# Fitting an antibody to a hydrophobic, positively charged surface

A surface that mixes exposed hydrophobic side chains with lysines and arginines poses a double problem. A binder has to cover the nonpolar groups while compensating any charges it pulls out of water. Here that surface is a largely helical site on a bacterial nucleotidyltransferase domain-containing protein, and the binder is an antibody Fv. All structures and binding effects are computed, not measured.

Target sequence: MDKRTILNIAQKYINIVSEKYIIEKAFLFGSFAKRKEKKHSDIDIAIVLMNISDFFKVQLDLMKLRRRVDLRIEPHLFSIEDFNETNPLASKIMKTGVELKIKSTTAQQSA

Starting design: VH: QVQLQQSGPDVVRPGVSVKISCKGSGYTSTDYAVHWVKQSHAKSLEWIGVILYGTGLTKYNQKFKGKAAITVDKSSSTAYLELARLTSEDSAIYYCASEDLDTDEEYWGQGTSVTVSS VL: DIVLTQSPATLSVTPGDSVSLSCRASQTVKKDLHWYQQKSHESPRLLIKYTSELESGIPSRFSGSGSGTDFTLSINSVETEDFGMYFCQQDRGTPYTFGAGTKLELK

This is the structural model for those sequences.
């Protein structure tokens, strides 16, 4: 699967997640070249939310929303408090990931 | 296709522990959430907790922390509920239910009766 | 914890009657409200998910409606196989919770 297709899948997923959750930041990350070790490649997507009152429930919802896009998506949930340079995974994502666009349909004045 | 087979009924004395198994067959992936539910003799249903097969991530009802432990063995497609230091209030039917996170299909085990008698 | 209150506790009906079962949540669950049927000596069976989505294999005489805190399960033209217990359940947040149930029985 080429990089452009993977990016489009990730962006579509984030657009759908935005319908249910207010996303602060999102990233496509990981190595698509490492896909040789697995028959199906994971599409790793970091989702950073401002507030998470029930981490398990949100993670579960993110897993279920893959059904509307692509089941190869692997969502990685972060609170904004945990998405900083003291978190090794978050730091790596910020350095090597591709930031995804957060489309706000709540440019509220257009409703 | 997916079927959940629970271990047979247990009659035990107070203070011991029991471990209930929930063996799945027909799973096509590891993207399942397995829930445990207690049904007491008043027919009330209580959610004990859940485990994600793929990651081992768990969440418990606070009421059952210290009482219940949920685990999985992915190699055998089996989930477990362990109940510690049993009392007569733990006498109930215990169900496992799996939720396919890919297809949204839900499957229930047949239930396991636990009777704590003096 | 989100408390689900079901009413009535018991419904006595004749086959062919149409009925509605109520479930009220102590706080909004939006659309995250599900309905189960349980017959004697059987496991619960999912009927309706997400307020109004009929589970595969469930007869179309079952339907669900509502949102937020007030939900209804409707059975159009009750059949003899429909007698049993009906539970609502929310998964808006943990712990997941169930109502105490409504018993549907033959008048």
């Amino acid at each position: 699967m080429d990089k452009r297709t993977i990016l489009n899948i990730a962006q579509k997923y984030i657009n759908i997640v935005s319908e249910k959750y207010i996303i602060e930041k999102a990233f496509l990350f990981g190595s698509f070249a490492k896909r040789k070790e697995k028959k199906h490649s994971d599409i790793d997507i970091a989702i950073v939310l401002m507030n998470i009152s029930d981490f398990f429930k949100v993670q579960l919802d993110l897993m279920k929303l893959r059904r509307r896009v692509d089941l190869r998506i692997e969502p990685h949930l972060f609170s904004i408090e945990d998405f900083n340079e003291t978190n090794p995974l978050a730091s790596k994502i910020m350095k090597t990931g591709v930031e995804l666009k957060i489309k706000s349909t709540t440019a509220q004045q257009s409703a | 296709q997916v079927q959940l087979q629970q271990s047979g009924p247990d009659v035990v004395r107070p203070g011991v522990s029991v471990k209930i198994s929930c063996k799945g067959s027909g799973y096509t992936s590891t993207d399942y959430a397995v829930h445990w539910v207690k049904q007491s003799h008043a027919k009330s249903l209580e959610w004990i907790g859940v485990i994600l097969y793929g990651t081992g991530l768990t969440k418990y009802n606070q009421k059952f922390k210290g009482k219940a432990a949920i685990t999985v063995d992915k190699s055998s497609s089996t989930a477990y509920l362990e109940l510690a230091r049993l009392t007569s209030e733990d006498s109930a039917i215990y169900y496992c239910a799996s939720e396919d996170l890919d297809t949204d299909e839900e499957y229930w085990g047949q239930g396991t009766s636990v009777t704590v008698s003096s | 914890d989100i408390v689900l209150t079901q009413s009535p506790a018991t419904l006595s009906v004749t086959p062919g009657d149409s009925v509605s079962l109520s479930c009220r949540a102590s706080q909004t669950v939006k659309k995250d409200l599900h309905w189960y049927q349980q017959k004697s000596h059987e496991s619960p069976r999912l009927l309706i998910k997400y307020t109004s989505e009929l589970e595969s294999g469930i007869p179309s005489r079952f339907s669900g409606s509502g949102s937020g805190t007030d939900f209804t399960l409707s059975i159009n033209s009750v059949e003899t196989e429909d007698f049993g217990m009906y539970f609502c359940q929310q998964d808006r947040g943990t712990p997941y919770t169930f109502g105490a149930g409504t018993k549907l029985e033959l008048k």

H: and L: mark the antibody's heavy and light chains, and residues without a prefix belong to the target. Numbering is sequential along each chain.

## Variant 1: H:V50L/H:D104E

H:V50 in CDR-H2 rests against F56, while H:D104 in CDR-H3 forms a salt bridge with R67. With both lengthened, predicted affinity is far lower than at the start. No reliable pose emerges, so crowding is only a guess, and neither edit can be singled out.

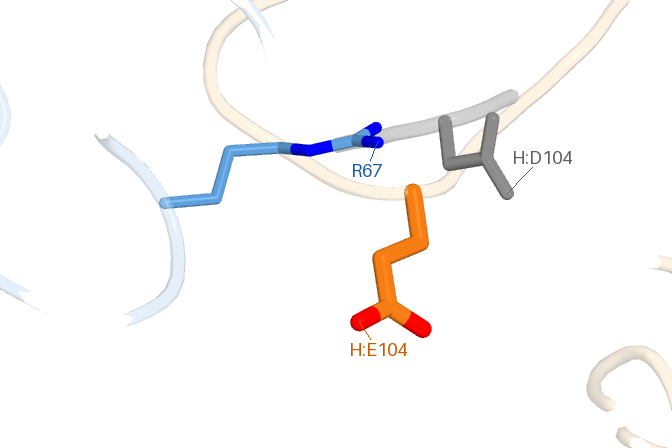
H:D104E beside R67, with the old side chain gray, the new one orange and target residues blue. Throughout, dashed lines are the polar contacts of just the one model drawn; only those that persist from model to model count as bonds in the text.

## Variant 2: H:L52R

Arginine replaces H:L52, another neighbor of the F56 ring. Predicted affinity drops sharply. The complex cannot be modelled with confidence, plausibly because a charge now sits where a nonpolar side chain covered an aromatic ring.

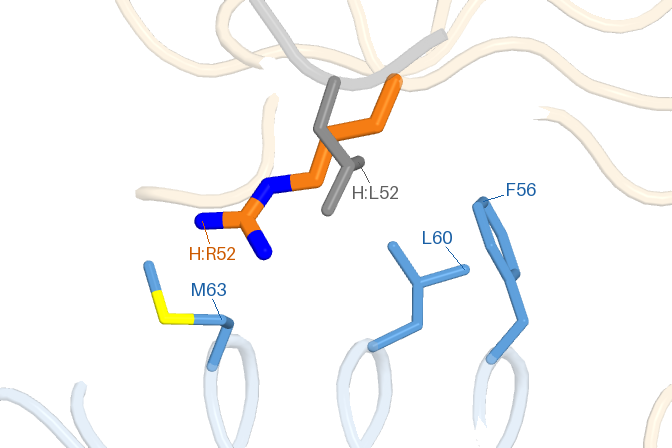
H:L52R with F56, L60 and M63.

## Variant 3: H:E99F

This edit exchanges the glutamate paired with K64 for phenylalanine. Predicted affinity is lower. The ring lies against K64, but that packing apparently cannot replace the salt bridge.

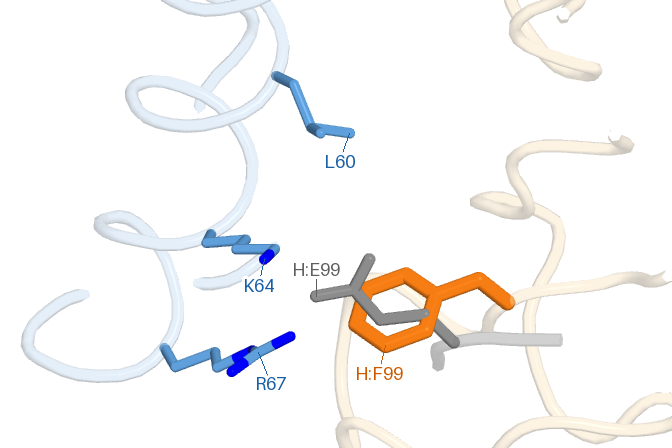
H:E99F with L60, K64 and R67.

## Variant 4: H:V50I/H:L101E

H:V50 touches F56, and H:L101 lies against L60 and K64. Substituting isoleucine and glutamate gives much lower predicted affinity, with no dependable pose. Burying a carboxylate near L60 could be costly, although the extra bulk beside F56 may also matter.

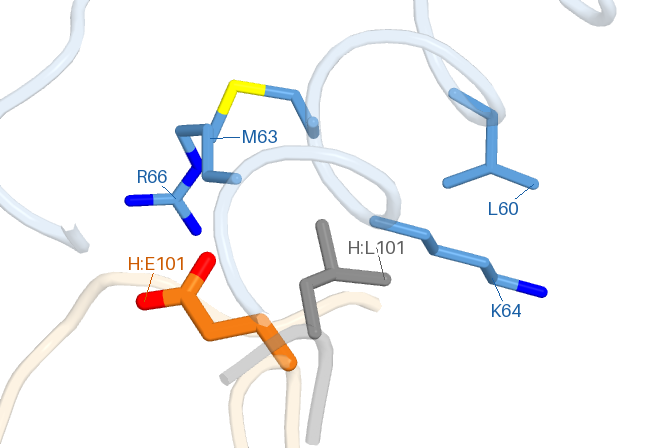
H:L101E laid onto the earlier design's pose, with L60, M63, K64 and R66.

## Variant 5: H:L57Q/H:K59R

Both original CDR-H2 residues contact F56. With glutamine and arginine in their places, predicted affinity is lower. H:R59 keeps its contact, but H:Q57 only grazes the ring. Elsewhere, L:K30 reaches Q109, and L:D32 pairs with K20 while approaching the like-charged D61. Poorer coverage of F56 is one possible cause.

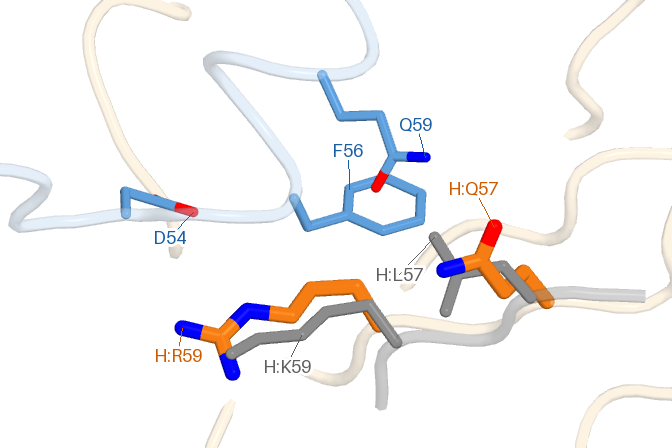
H:L57Q/H:K59R with D54, F56 and Q59.

## Variant 6: L:G93K

A CDR-L3 glycine that scarcely meets D54 becomes lysine. Predicted affinity is essentially unchanged, so the starting design remains the best design so far. The lysine forms no salt bridge with D54, suggesting that a nearby opposite charge is not enough.

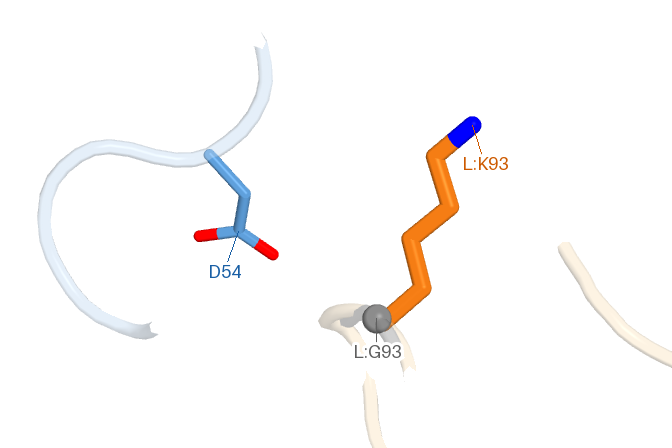
L:G93K beside D54.

## Variant 7: H:G54R/L:D32E

Neither H:G54 in CDR-H2 nor L:D32 in CDR-L1 has a consistent target contact. With arginine and glutamate, predicted affinity is higher, and both edits are carried forward.

H:R54 forms a salt bridge with E74, and L:E32 pairs with K20 and K57, despite lying near D61. L:R92 also settles against Q109. The longer side chains probably bring complementary charges within reach, though their separate contributions are unknown.

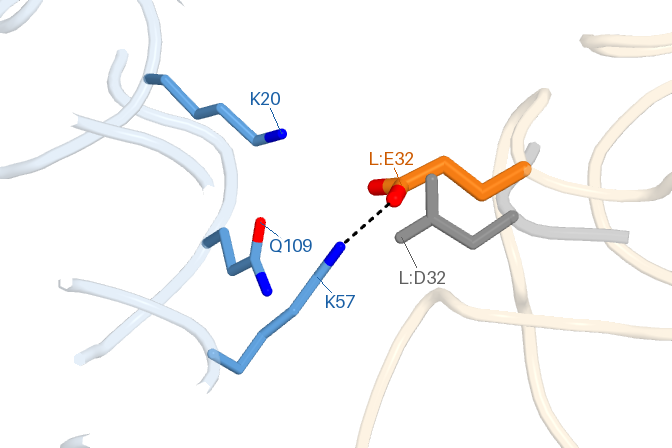
L:D32E with K20, K57 and Q109.

## Variant 8: H:L101M/H:D102S

In the best design so far, H:L101 contacts L60, M63 and K64 and makes a backbone hydrogen bond to R67. H:D102 pairs with R66 and touches L71. Methionine and serine leave predicted affinity about the same, and are not kept.

Methionine preserves leucine's contacts. Serine retains L71 but loses the salt bridge, and H:R54 now lies near the like-charged R66. That bridge may be dispensable, unless the edits offset each other.

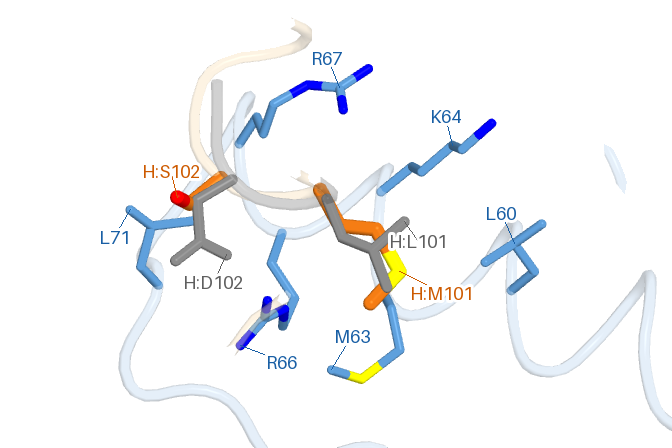
H:L101M/H:D102S with L60, M63, K64, R66, R67 and L71.

## Variant 9: H:V50L/H:D102P

Leucine replaces the valine against F56, and proline replaces the aspartate contacting R66 and L71. Predicted affinity is far lower.

The F56 and L71 contacts survive, but the salt bridge goes, as does the backbone hydrogen bond from H:L101 to R67. Proline may distort the loop. However, H:V50L also appears in variant 1, so crowding at F56 remains a candidate.

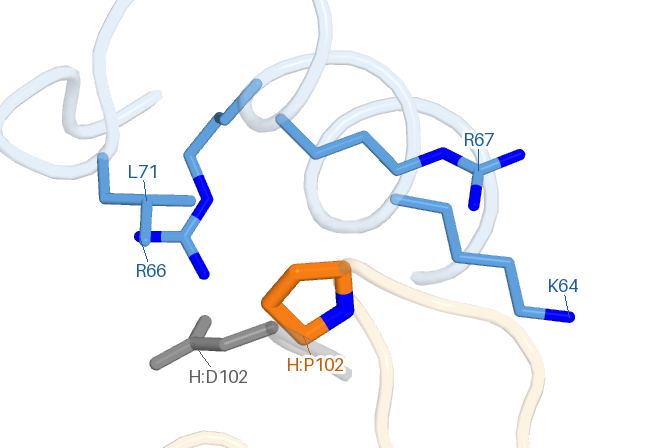
H:D102P with K64, R66, R67 and L71.

## Variant 10: L:K30S/L:R92K

These edits face the target's C-terminal end, where L:K30 brushes Q108 and L:R92 touches and hydrogen-bonds to Q109. Predicted affinity hardly moves, and neither is adopted. Serine has no lasting contact, while lysine touches Q109 without the hydrogen bond, so the lost interactions probably contribute little.

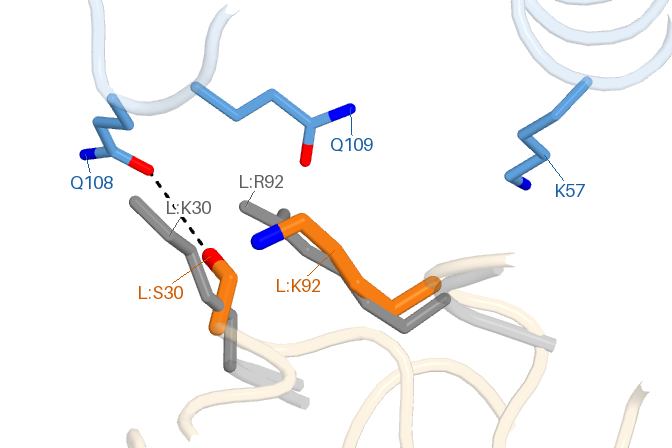
L:K30S/L:R92K with K57, Q108 and Q109.

## Variant 11: L:T94R/L:Y96S

L:T94 sits against D54, making backbone and side-chain hydrogen bonds, while L:Y96 lightly contacts K57 and L60. Replacing both makes predicted affinity much lower.

Arginine merely skims the target, and serine has no stable contact. L:D91 also loses its backbone hydrogen bond to K57, and L:E32 no longer pairs with K20. Together, the edits seem to dismantle the light chain's polar network.

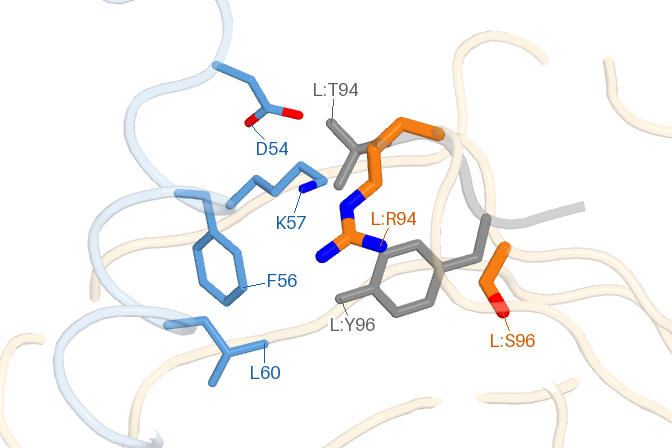
L:T94R/L:Y96S with D54, F56, K57 and L60.

## Variant 12: H:T55I/H:L57M

In CDR-H2, H:T55 has no persistent partner and H:L57 contacts F56. Isoleucine and methionine give higher predicted affinity, making this the best design so far.

H:I55 meets Q59, and H:M57 spreads across F55, F56 and Q59. H:L52 gains M63, and H:D104 gains a salt bridge with K64 while losing its packing against R67. L:E32 leaves K20 and D61, and H:R54 approaches R66. Broader nonpolar coverage is a likely explanation, though neither edit is tested alone.

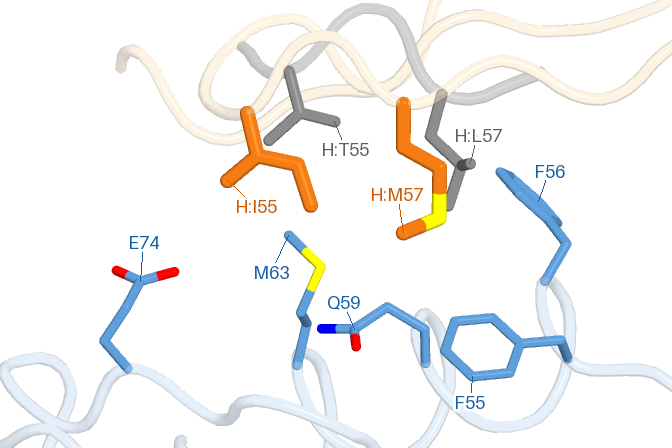
H:T55I/H:L57M with F55, F56, Q59, M63 and E74.

## Variant 13: L:R92K

L:R92, which now only grazes K57 and A111, becomes lysine. Predicted affinity stays about level, and arginine is retained. Lysine still brushes K57, while L:E32 loses its salt bridge to that residue. The contacts do not explain why this loss is tolerated.

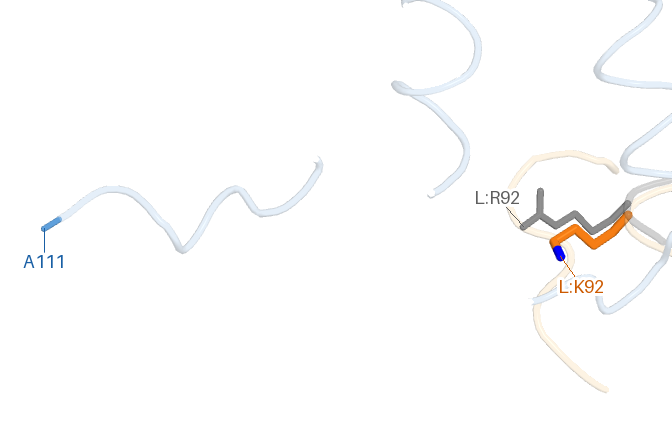
L:R92K beside A111.

## Variant 14: H:D102E

H:D102 pairs with R66, touches L71 and makes a backbone hydrogen bond to R67. Lengthening it to glutamate yields similar predicted affinity, so aspartate stays. Of those contacts, only the salt bridge disappears, again suggesting that it adds little.

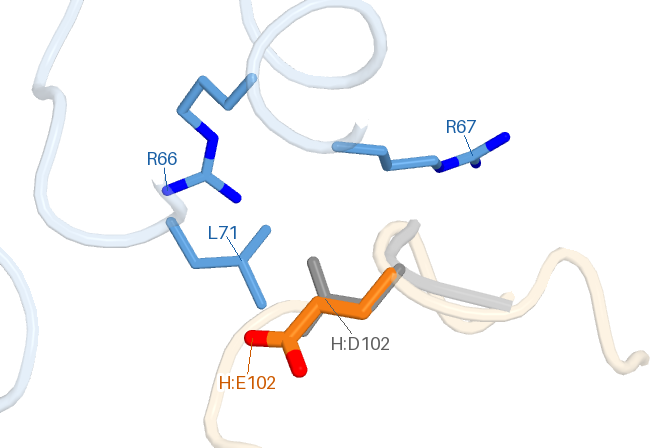
H:D102E with R66, R67 and L71.

## Variant 15: H:D31N

H:D31 in CDR-H1 also forms a salt bridge with R66, and this edit turns its carboxylate into a neutral amide. Predicted affinity is higher, and the edit is kept.

H:N31 lies against R66 and hydrogen-bonds to the M63 backbone. Packing also appears between H:R54 and E74, and between H:L101 and M63. Unlike aspartate, asparagine can donate a hydrogen bond to a backbone carbonyl, which may be worth more here than the ion pair.

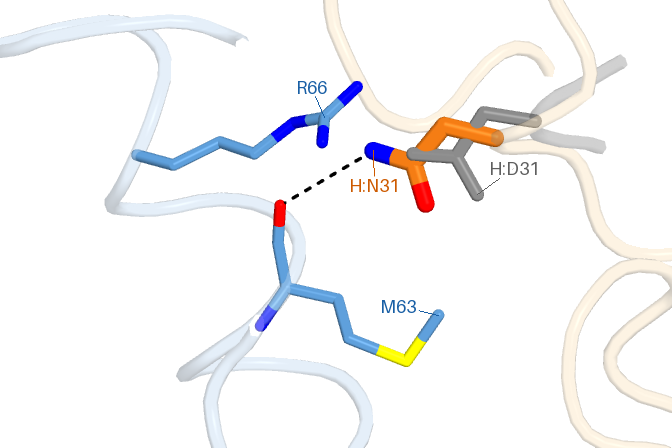
H:D31N with M63 and R66.

## Variant 16: H:I55L/H:D102V

H:I55 touches Q59, while H:D102 contacts R66, R67 and L71. With leucine and valine, predicted affinity is lower than for the best design so far.

Both positions keep their contacts, apart from the R66 salt bridge. H:N31 trades its M63 hydrogen bond and R66 packing for a hydrogen bond to R66, and H:L52 loses M63. Since serine and glutamate at H:102 also lose the bridge without evident cost, the rearrangement around M63 seems the likelier cause.

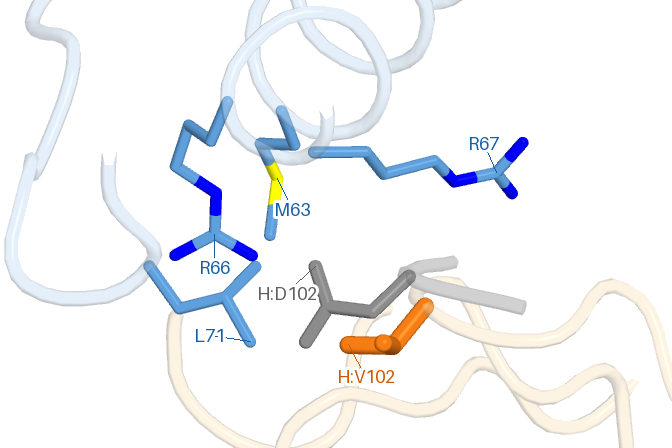
H:D102V with M63, R66, R67 and L71.

## The final design

Variant 15 is the best overall. It carries H:D31N/H:G54R/H:T55I/H:L57M/L:D32E, its interface is modelled with confidence, and its predicted affinity is far higher than that of the starting design.

Final sequence: VH: QVQLQQSGPDVVRPGVSVKISCKGSGYTSTNYAVHWVKQSHAKSLEWIGVILYRIGMTKYNQKFKGKAAITVDKSSSTAYLELARLTSEDSAIYYCASEDLDTDEEYWGQGTSVTVSS VL: DIVLTQSPATLSVTPGDSVSLSCRASQTVKKELHWYQQKSHESPRLLIKYTSELESGIPSRFSGSGSGTDFTLSINSVETEDFGMYFCQQDRGTPYTFGAGTKLELK

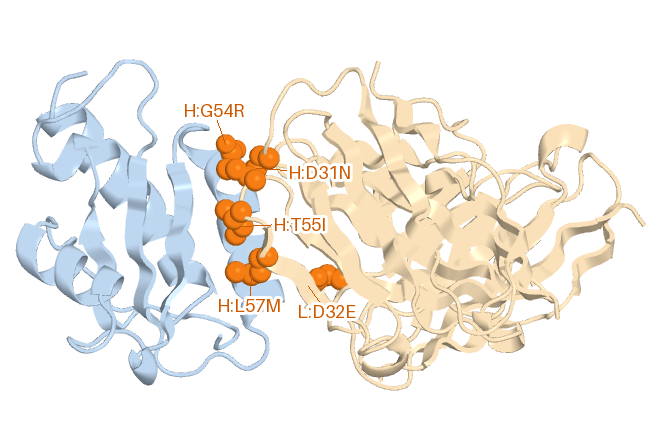
The final complex, with the target pale blue, the binder pale orange and side chains that differ from the start as orange spheres.

## What this target wants from a binder

The predictions favor nonpolar coverage of the helical surface from F55 to M63. H:V50, H:L52 and H:M57 surround F56, H:I55 meets Q59, and leucine at H:101 covers L60 and M63, with methionine apparently tolerated there.

Around that patch, they favor charges that reach a partner: acids at H:99 for K64, H:104 for K64 and R67, and L:32 for K57, with bases at H:54 for E74 and H:59 for D54. Neutral hydrogen-bonding groups complete the interface, notably H:N31 at the M63 backbone and L:T94 at D54, alongside backbone hydrogen bonds to K57 and R67.

The predictions argue against arginine at H:52 and phenylalanine at H:99. Paired edits also cast suspicion on extra bulk at H:50, glutamine at H:57, an acid at H:101, proline or valine at H:102, and replacing L:T94 and L:Y96 together. The edits tried at L:30, L:92 and L:93 make little difference. Each salt bridge needs judging in its own setting: the predictions favor keeping the acid at H:99, but prefer a neutral amide at H:31.